# Nanobody substitutions against UPF0122 protein GX720_03685

The binder covers a surface made of several helices and two loop segments, one near the target's N-terminus, where aromatic and aliphatic side chains lie among charged ones. The target is UPF0122 protein GX720_03685 from Eubacteriales, and the binder is a nanobody.

Target sequence: MSKRSEHAPEPSHTDICLWLDYYGELLSERQRGVLSLYYNEDWSLSEIADETGLSRQGVHDQIRRGTARLSELEEALALSARDRQIEKLILRALDREEADDREALRLCLSELLASIRPGTEENEHKRMIHGLI

Starting nanobody: QVQLQESGGGLVQAGGSLRLSCAASGSTDGIDNMGWYRQAPGKEREFVATINPFGITNYADSVKGRFTISRDNAKNTVYLQMNSLKPEDTAVYYCAVAVETGRRTRNGFSYWGQGTQVTVSS

In silico complex, binder last:
Amino acid sequence: MSKRSEHAPEPSHTDICLWLDYYGELLSERQRGVLSLYYNEDWSLSEIADETGLSRQGVHDQIRRGTARLSELEEALALSARDRQIEKLILRALDREEADDREALRLCLSELLASIRPGTEENEHKRMIHGLI
Amino acid sequence: QVQLQESGGGLVQAGGSLRLSCAASGSTDGIDNMGWYRQAPGKEREFVATINPFGITNYADSVKGRFTISRDNAKNTVYLQMNSLKPEDTAVYYCAVAVETGRRTRNGFSYWGQGTQVTVSS
Repeated sequence: MSKRSEHAPEPSHTDICLWLDYYGELLSERQRGVLSLYYNEDWSLSEIADETGLSRQGVHDQIRRGTARLSELEEALALSARDRQIEKLILRALDREEADDREALRLCLSELLASIRPGTEENEHKRMIHGLI
Repeated sequence: QVQLQESGGGLVQAGGSLRLSCAASGSTDGIDNMGWYRQAPGKEREFVATINPFGITNYADSVKGRFTISRDNAKNTVYLQMNSLKPEDTAVYYCAVAVETGRRTRNGFSYWGQGTQVTVSS
């Protein structure tokens, strides 16, 4: 439970489908299959139970655990969030190029480069490229 | 055999907030998605938000960031917190639940409430 009165937004259906793409191979084969049938294929719990041989409660438990696990993996690894930021910066750079704003384009590309580089070395390299030191 | 009881509607000024509730009773074992739709006079009923049993949500673009759907599975109750209300949000709001039928869809809701009026004055 959050210590604040407000909670973080619940993940969307789109988020779960994306996280299955990013992290599905980190789940057990059974769990990935159940999640895909439920979220990608919109199967009911009863249909999944019939197909998999699990009880309906067993399917429910697999979806609950798998949904939580996908959220934990994204919280730890942030692969979808990173790709969204990269896409945002690329789209911004394309917009700056179309507007013939070369200074803004260079800043977008430098920010993009910094976003894929780790740690302290990344920060120093970014400053050297930008001439900001 | 699911009965739905909405509450929480009313009159509110623009910028205000309301919280809708909908309790499901009866044969509730098969309830999957719960959601809210709305219908303004002279318009078709439109999707507002849904939430599945695992807390996964969907929102119409027109309400994202202003409305929050939540549910209490133990009480079979769904809520809609509506903030930053606009005159365009004026409508009858309907609670809906989907029961397992071999196919799950947001648009395949099996049971609907009677609706609760939300009126947002300027």

Every structure here, and every gain, loss or tie, is a computational estimate rather than a measurement. Each round tests one binder substitution against the baseline, the best design so far. Residues are numbered sequentially along each chain, without an antibody numbering scheme.

## Round 1: Ile56Asn

What happens when Ile56, in the binder's CDR2 loop, becomes a polar asparagine?

Prediction: The calculation is indifferent, and the baseline stands. Isoleucine packs against target Pro11, Ser12, His13, Ile16, Tyr39 and Thr67. Asparagine keeps only the Tyr39 packing but hydrogen-bonds to that residue and to the target's Pro11 backbone. The new bonds may roughly repay the lost nonpolar contact.

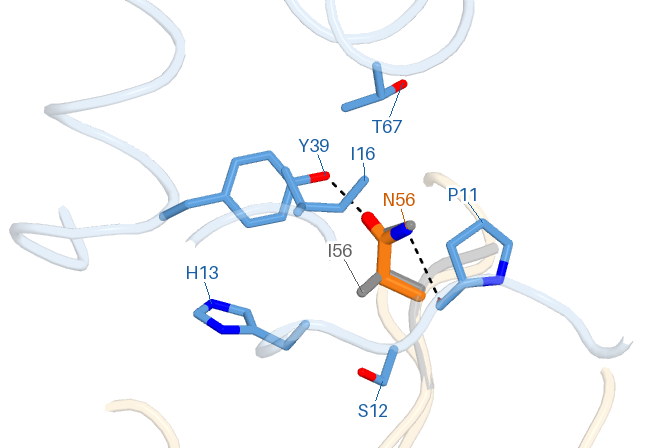
Ile56Asn beside target Pro11, His13 and Tyr39, with the old side chain gray, the new one orange and target residues blue. The close-ups each come from a single predicted structure, whose polar contacts are dashed; the text counts only contacts that most of the models share.

## Round 2: Phe54Tyr

How does a hydroxyl on the ring of CDR2's Phe54 affect the design?

Prediction: Phe54Tyr is strongly disfavored by the calculation and is dropped. Phenylalanine nestles among target Tyr38, His60, Ile63 and Arg64. The variant yields no reliable binding pose, so its contacts are unknown. The site may lack room or a partner for the hydroxyl.

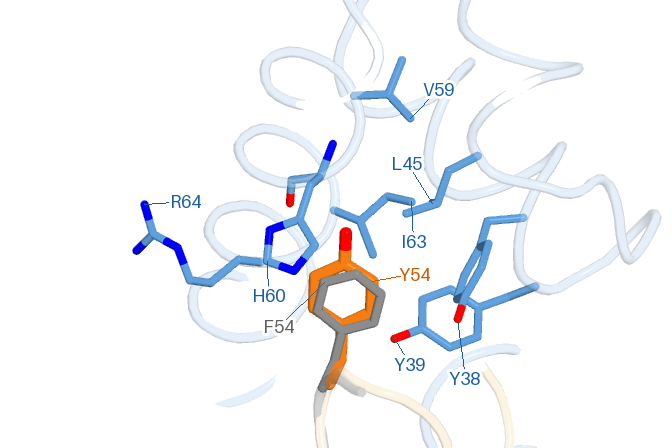
Phe54Tyr overlaid on the baseline pose, near target Tyr38, His60, Ile63 and Arg64.

## Round 3: Thr57Gln

What follows from replacing CDR2's Thr57 with the longer glutamine?

Prediction: The calculation disfavors it, so threonine stays. Threonine rests against target Glu10 and forms backbone-to-backbone hydrogen bonds with target Pro11 and His13. Glutamine keeps the first two contacts but loses the His13 bond, which plausibly loosens the pairing of the chains.

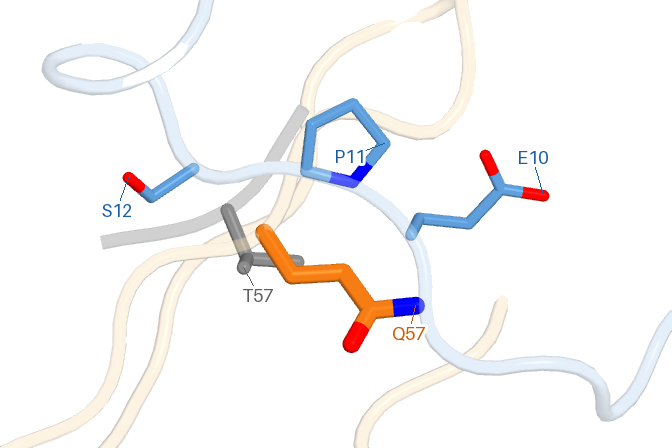
Thr57Gln with target Glu10, Pro11 and Ser12.

## Round 4: Gly55Asn

Does it matter if Gly55 in CDR2 gains an amide side chain?

Prediction: The effect is neutral, and the baseline is unchanged. Both residues only graze target Glu10 and Pro11, so the amide appears to add nothing useful.

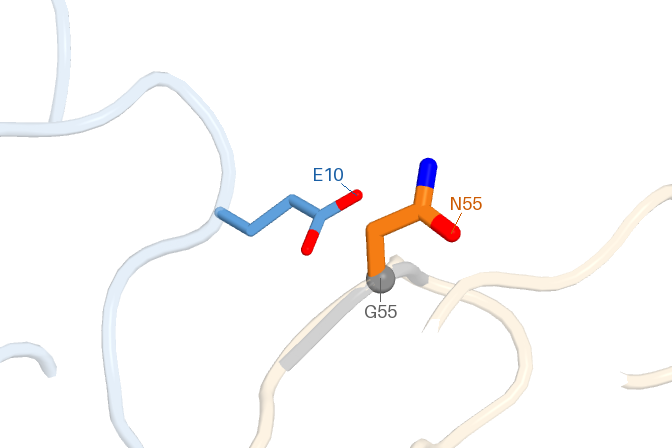
Gly55Asn near target Glu10.

## Round 5: Thr57Trp

How does a bulky tryptophan fare at binder position 57?

Prediction: Thr57Trp is favored by the calculation and enters the baseline. Tryptophan keeps the backbone bond to target His13 and gives up the one to Pro11. It gains a hydrogen bond to the target's Glu10 backbone and extends its packing from Glu10 across Pro11 and Ser12. Elsewhere, binder Asp32 now packs against target Tyr38, and binder Glu100 against target Arg56.

The broad ring probably helps by covering more of the target loop while preserving the His13 bond that glutamine loses.

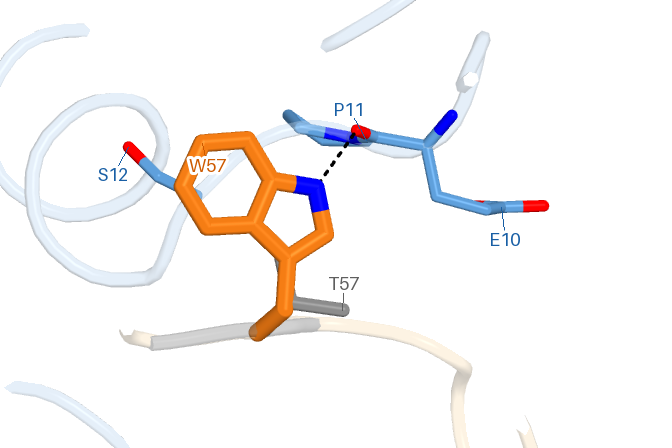
Thr57Trp alongside target Glu10, Pro11 and Ser12.

## Round 6: Ile56Asp

What does a negative charge do at binder position 56?

Prediction: The calculation disfavors Ile56Asp by a wide margin, and isoleucine remains. Aspartate hydrogen-bonds to target Tyr39 and packs against it and His13, but loses isoleucine's contacts with target Pro11, Ser12, Ile16 and Thr67. Binder Asp32 also stops packing against target Tyr38.

Polarity alone is an unlikely cause, since asparagine is tolerated in round 1. A carboxylate is costly to shield from water, however, and cannot donate a hydrogen bond to the target's Pro11 backbone.

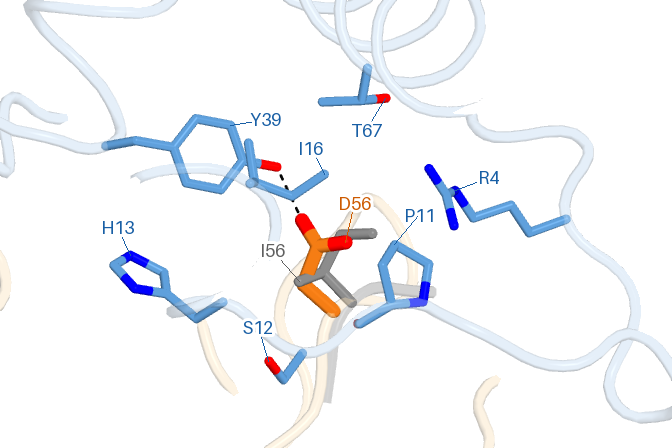
Ile56Asp amid target Pro11, His13, Ile16 and Tyr39.

## Round 7: Gly102Phe

What comes of placing an aromatic ring at Gly102 in the binder's CDR3 loop?

Prediction: The calculation rates the two about equally, so glycine stays. Glycine brushes target Ser44 and Glu47, while phenylalanine brushes only Glu47. The ring apparently finds no surface to settle on.

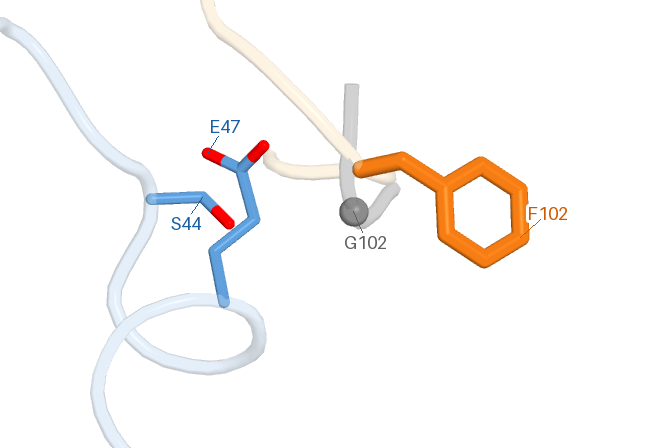
Gly102Phe near target Ser44 and Glu47.

## Round 8: Ile56Asn

How does Ile56Asn fare with Trp57 as its neighbor in the binder?

Prediction: Here it is favored by the calculation, making the baseline Ile56Asn + Thr57Trp. Asparagine again trades broad packing for hydrogen bonds to the target's Pro11 backbone and Tyr39, while still packing against Tyr39. Binder Phe54 gains contact with target Leu45. Binder Asp32 loses its packing on target Tyr38, as does binder Trp57 on target Glu10.

Asparagine's own contacts match round 1, so they do not explain the different outcome. Trp57 is the only sequence difference and may let the loop settle differently. A neutral substitution can deserve another test after a neighbor changes.

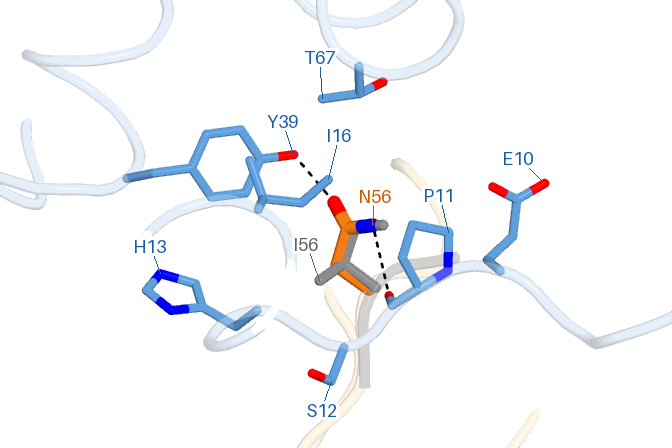
Ile56Asn with target Glu10, Pro11, His13 and Tyr39.

## Round 9: Asn58Lys

What is the effect of a long, positive lysine in place of CDR2's Asn58?

Prediction: Asn58Lys is neither favored nor disfavored, and it is not kept. Asparagine lightly touches target His13 and Thr14. Lysine packs against His13, but this contact seems too minor to matter.

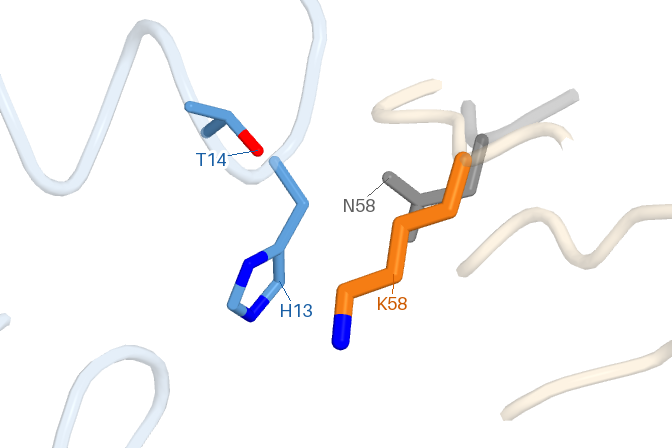
Asn58Lys beside target His13 and Thr14.

## Round 10: Tyr59Phe

What happens when CDR2's Tyr59 loses its hydroxyl?

Prediction: The result is a tie, leaving tyrosine in place. Neither ring makes lasting contact with the target, which probably explains why a hydroxyl matters so much less here than at binder position 54.

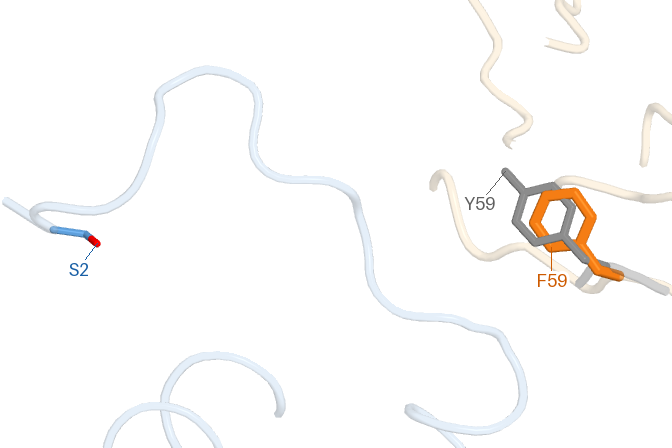
Tyr59Phe shown with target Ser2.

## Round 11: Pro53Glu

How does exchanging CDR2's rigid Pro53 for a flexible, acidic glutamate turn out?

Prediction: The exchange is disfavored by the calculation, so proline is retained. Proline only skims target Tyr38 and Arg64. Glutamate forms a salt bridge with target Arg56 and a hydrogen bond to target His60, and binder Asn56 gains packing on target His13.

These added contacts do not explain the decline. Proline may hold the loop in a shape that positions binder Phe54, or glutamate may compete with binder Glu100 for the same arginine.

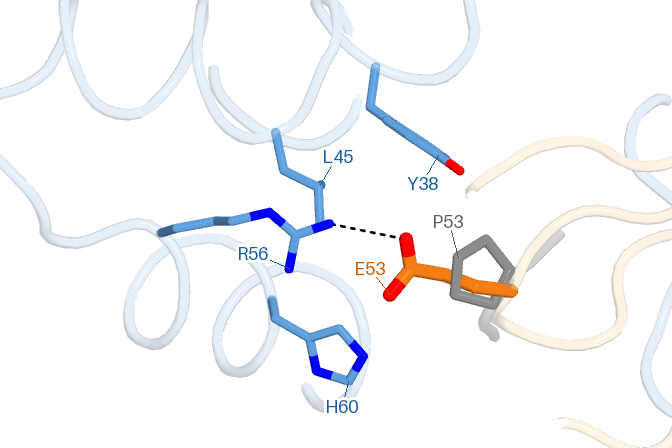
Pro53Glu with target Tyr38, Arg56 and His60.

## Round 12: Glu100Asp

What changes when CDR3's Glu100 is shortened by one carbon?

Prediction: The calculation favors Glu100Asp, which joins the baseline. Both acids form a salt bridge with target Arg56 and hydrogen-bond to the side chain and backbone of target Ser46. Aspartate adds a hydrogen bond to target Ser44, and its packing shifts from Ser44 and Leu45 to the two serines. The shorter side chain likely fits this polar cluster more closely, with less flexibility to lose.

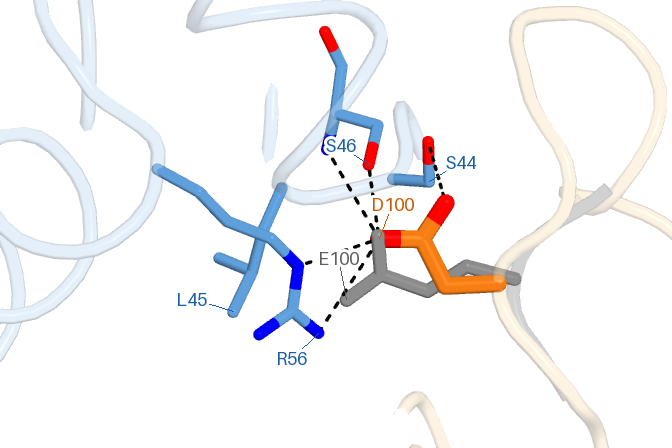
Glu100Asp among target Ser44, Leu45, Ser46 and Arg56.

## Round 13: Gly55Arg

How does a positively charged arginine do at binder position 55?

Prediction: No clear preference emerges, and glycine is kept. Arginine packs against target Glu10, which glycine only grazes, but forms no salt bridge. Together with round 4, this suggests a tolerant position with little to offer.

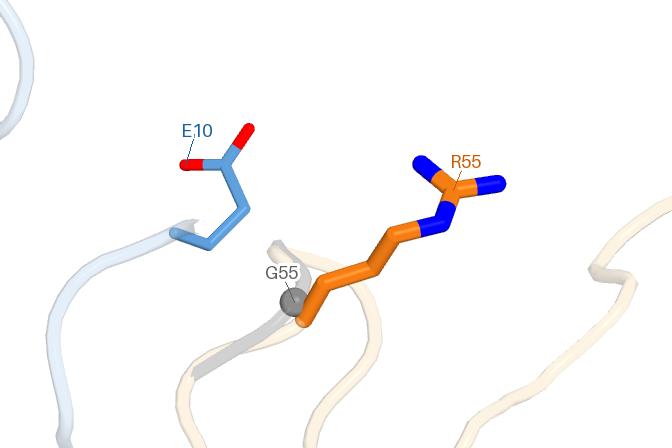
Gly55Arg next to target Glu10.

## Round 14: Gly102Lys

What does lysine bring to binder position 102?

Prediction: The substitution is neutral in the calculation and is set aside. In the current baseline, glycine's backbone hydrogen-bonds to target Ser44. Lysine loses that bond and makes only glancing contact with target Ser46 and Asp50, while binder Asp100 stops packing against Ser44. These losses seem to carry little weight.

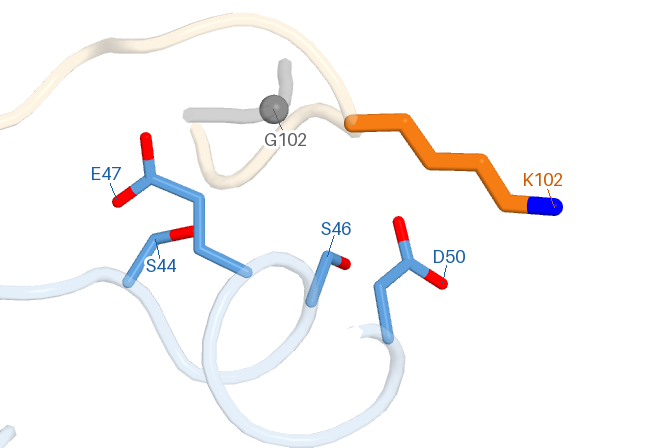
Gly102Lys near target Ser44, Ser46, Glu47 and Asp50.

## Round 15: Thr105Tyr

What results from replacing CDR3's Thr105 with a larger, aromatic tyrosine?

Prediction: Thr105Tyr comes out about level, so the baseline holds. Threonine hardly reaches target Glu47, whereas tyrosine hydrogen-bonds to it through the binder backbone. The ring itself gains no clear contact, perhaps explaining the lack of benefit.

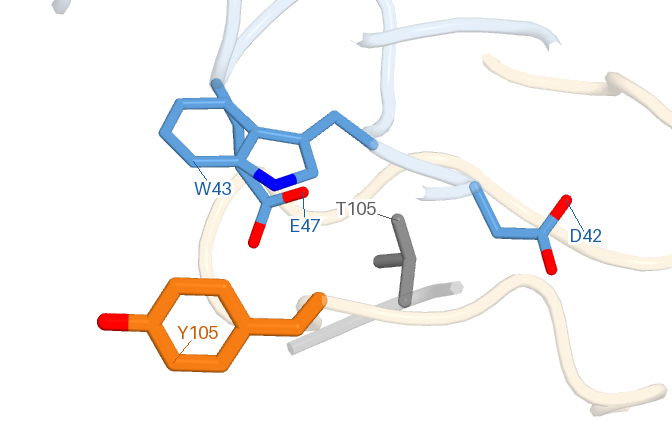
Thr105Tyr near target Asp42, Trp43 and Glu47, with the earlier binder superimposed on the variant's pose.

## The resulting design

The best design is Ile56Asn + Thr57Trp + Glu100Asp. The calculation strongly favors it over the starting nanobody and models its interface with confidence.

Final sequence: QVQLQESGGGLVQAGGSLRLSCAASGSTDGIDNMGWYRQAPGKEREFVATINPFGNWNYADSVKGRFTISRDNAKNTVYLQMNSLKPEDTAVYYCAVAVDTGRRTRNGFSYWGQGTQVTVSS

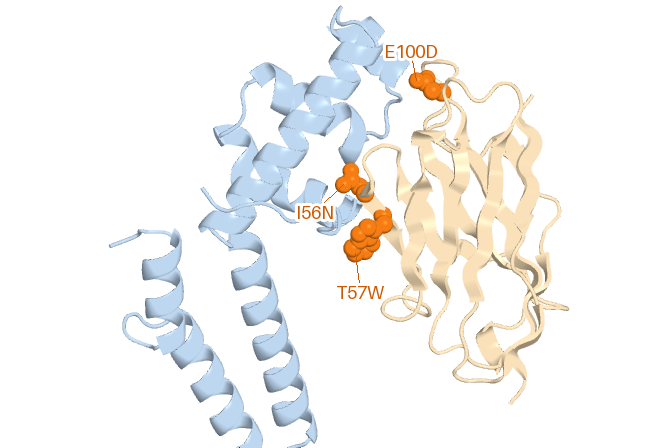
The final complex, with the target pale blue, the binder pale orange and the substituted side chains as orange spheres.

## What this target wants from a binder

In CDR2, the predictions favor phenylalanine at position 54, seated among target Tyr38, Leu45, His60, Ile63 and Arg64. They favor tryptophan at 57, lying over target Pro11 and Ser12 with its backbone bonded to target His13. Beside that tryptophan, position 56 does best with an uncharged amide that hydrogen-bonds to target Pro11 and Tyr39.

In CDR3, they favor a short acid at 100, engaging target Ser44, Ser46 and Arg56. The model also has binder Arg103 packing against target Trp43 and Glu47 and forming a salt bridge with target Glu51. Binder Arg104 hydrogen-bonds through its backbone to target Glu47, and in CDR1, binder Asp32 hydrogen-bonds to target Tyr38. These three positions are not varied, so their importance is untested.

The substitutions tried at binder positions 55, 58, 59, 102 and 105 make little predicted difference. The predictions argue most strongly against tyrosine at 54 and aspartate at 56, and also against glutamine at 57 and glutamate in place of Pro53.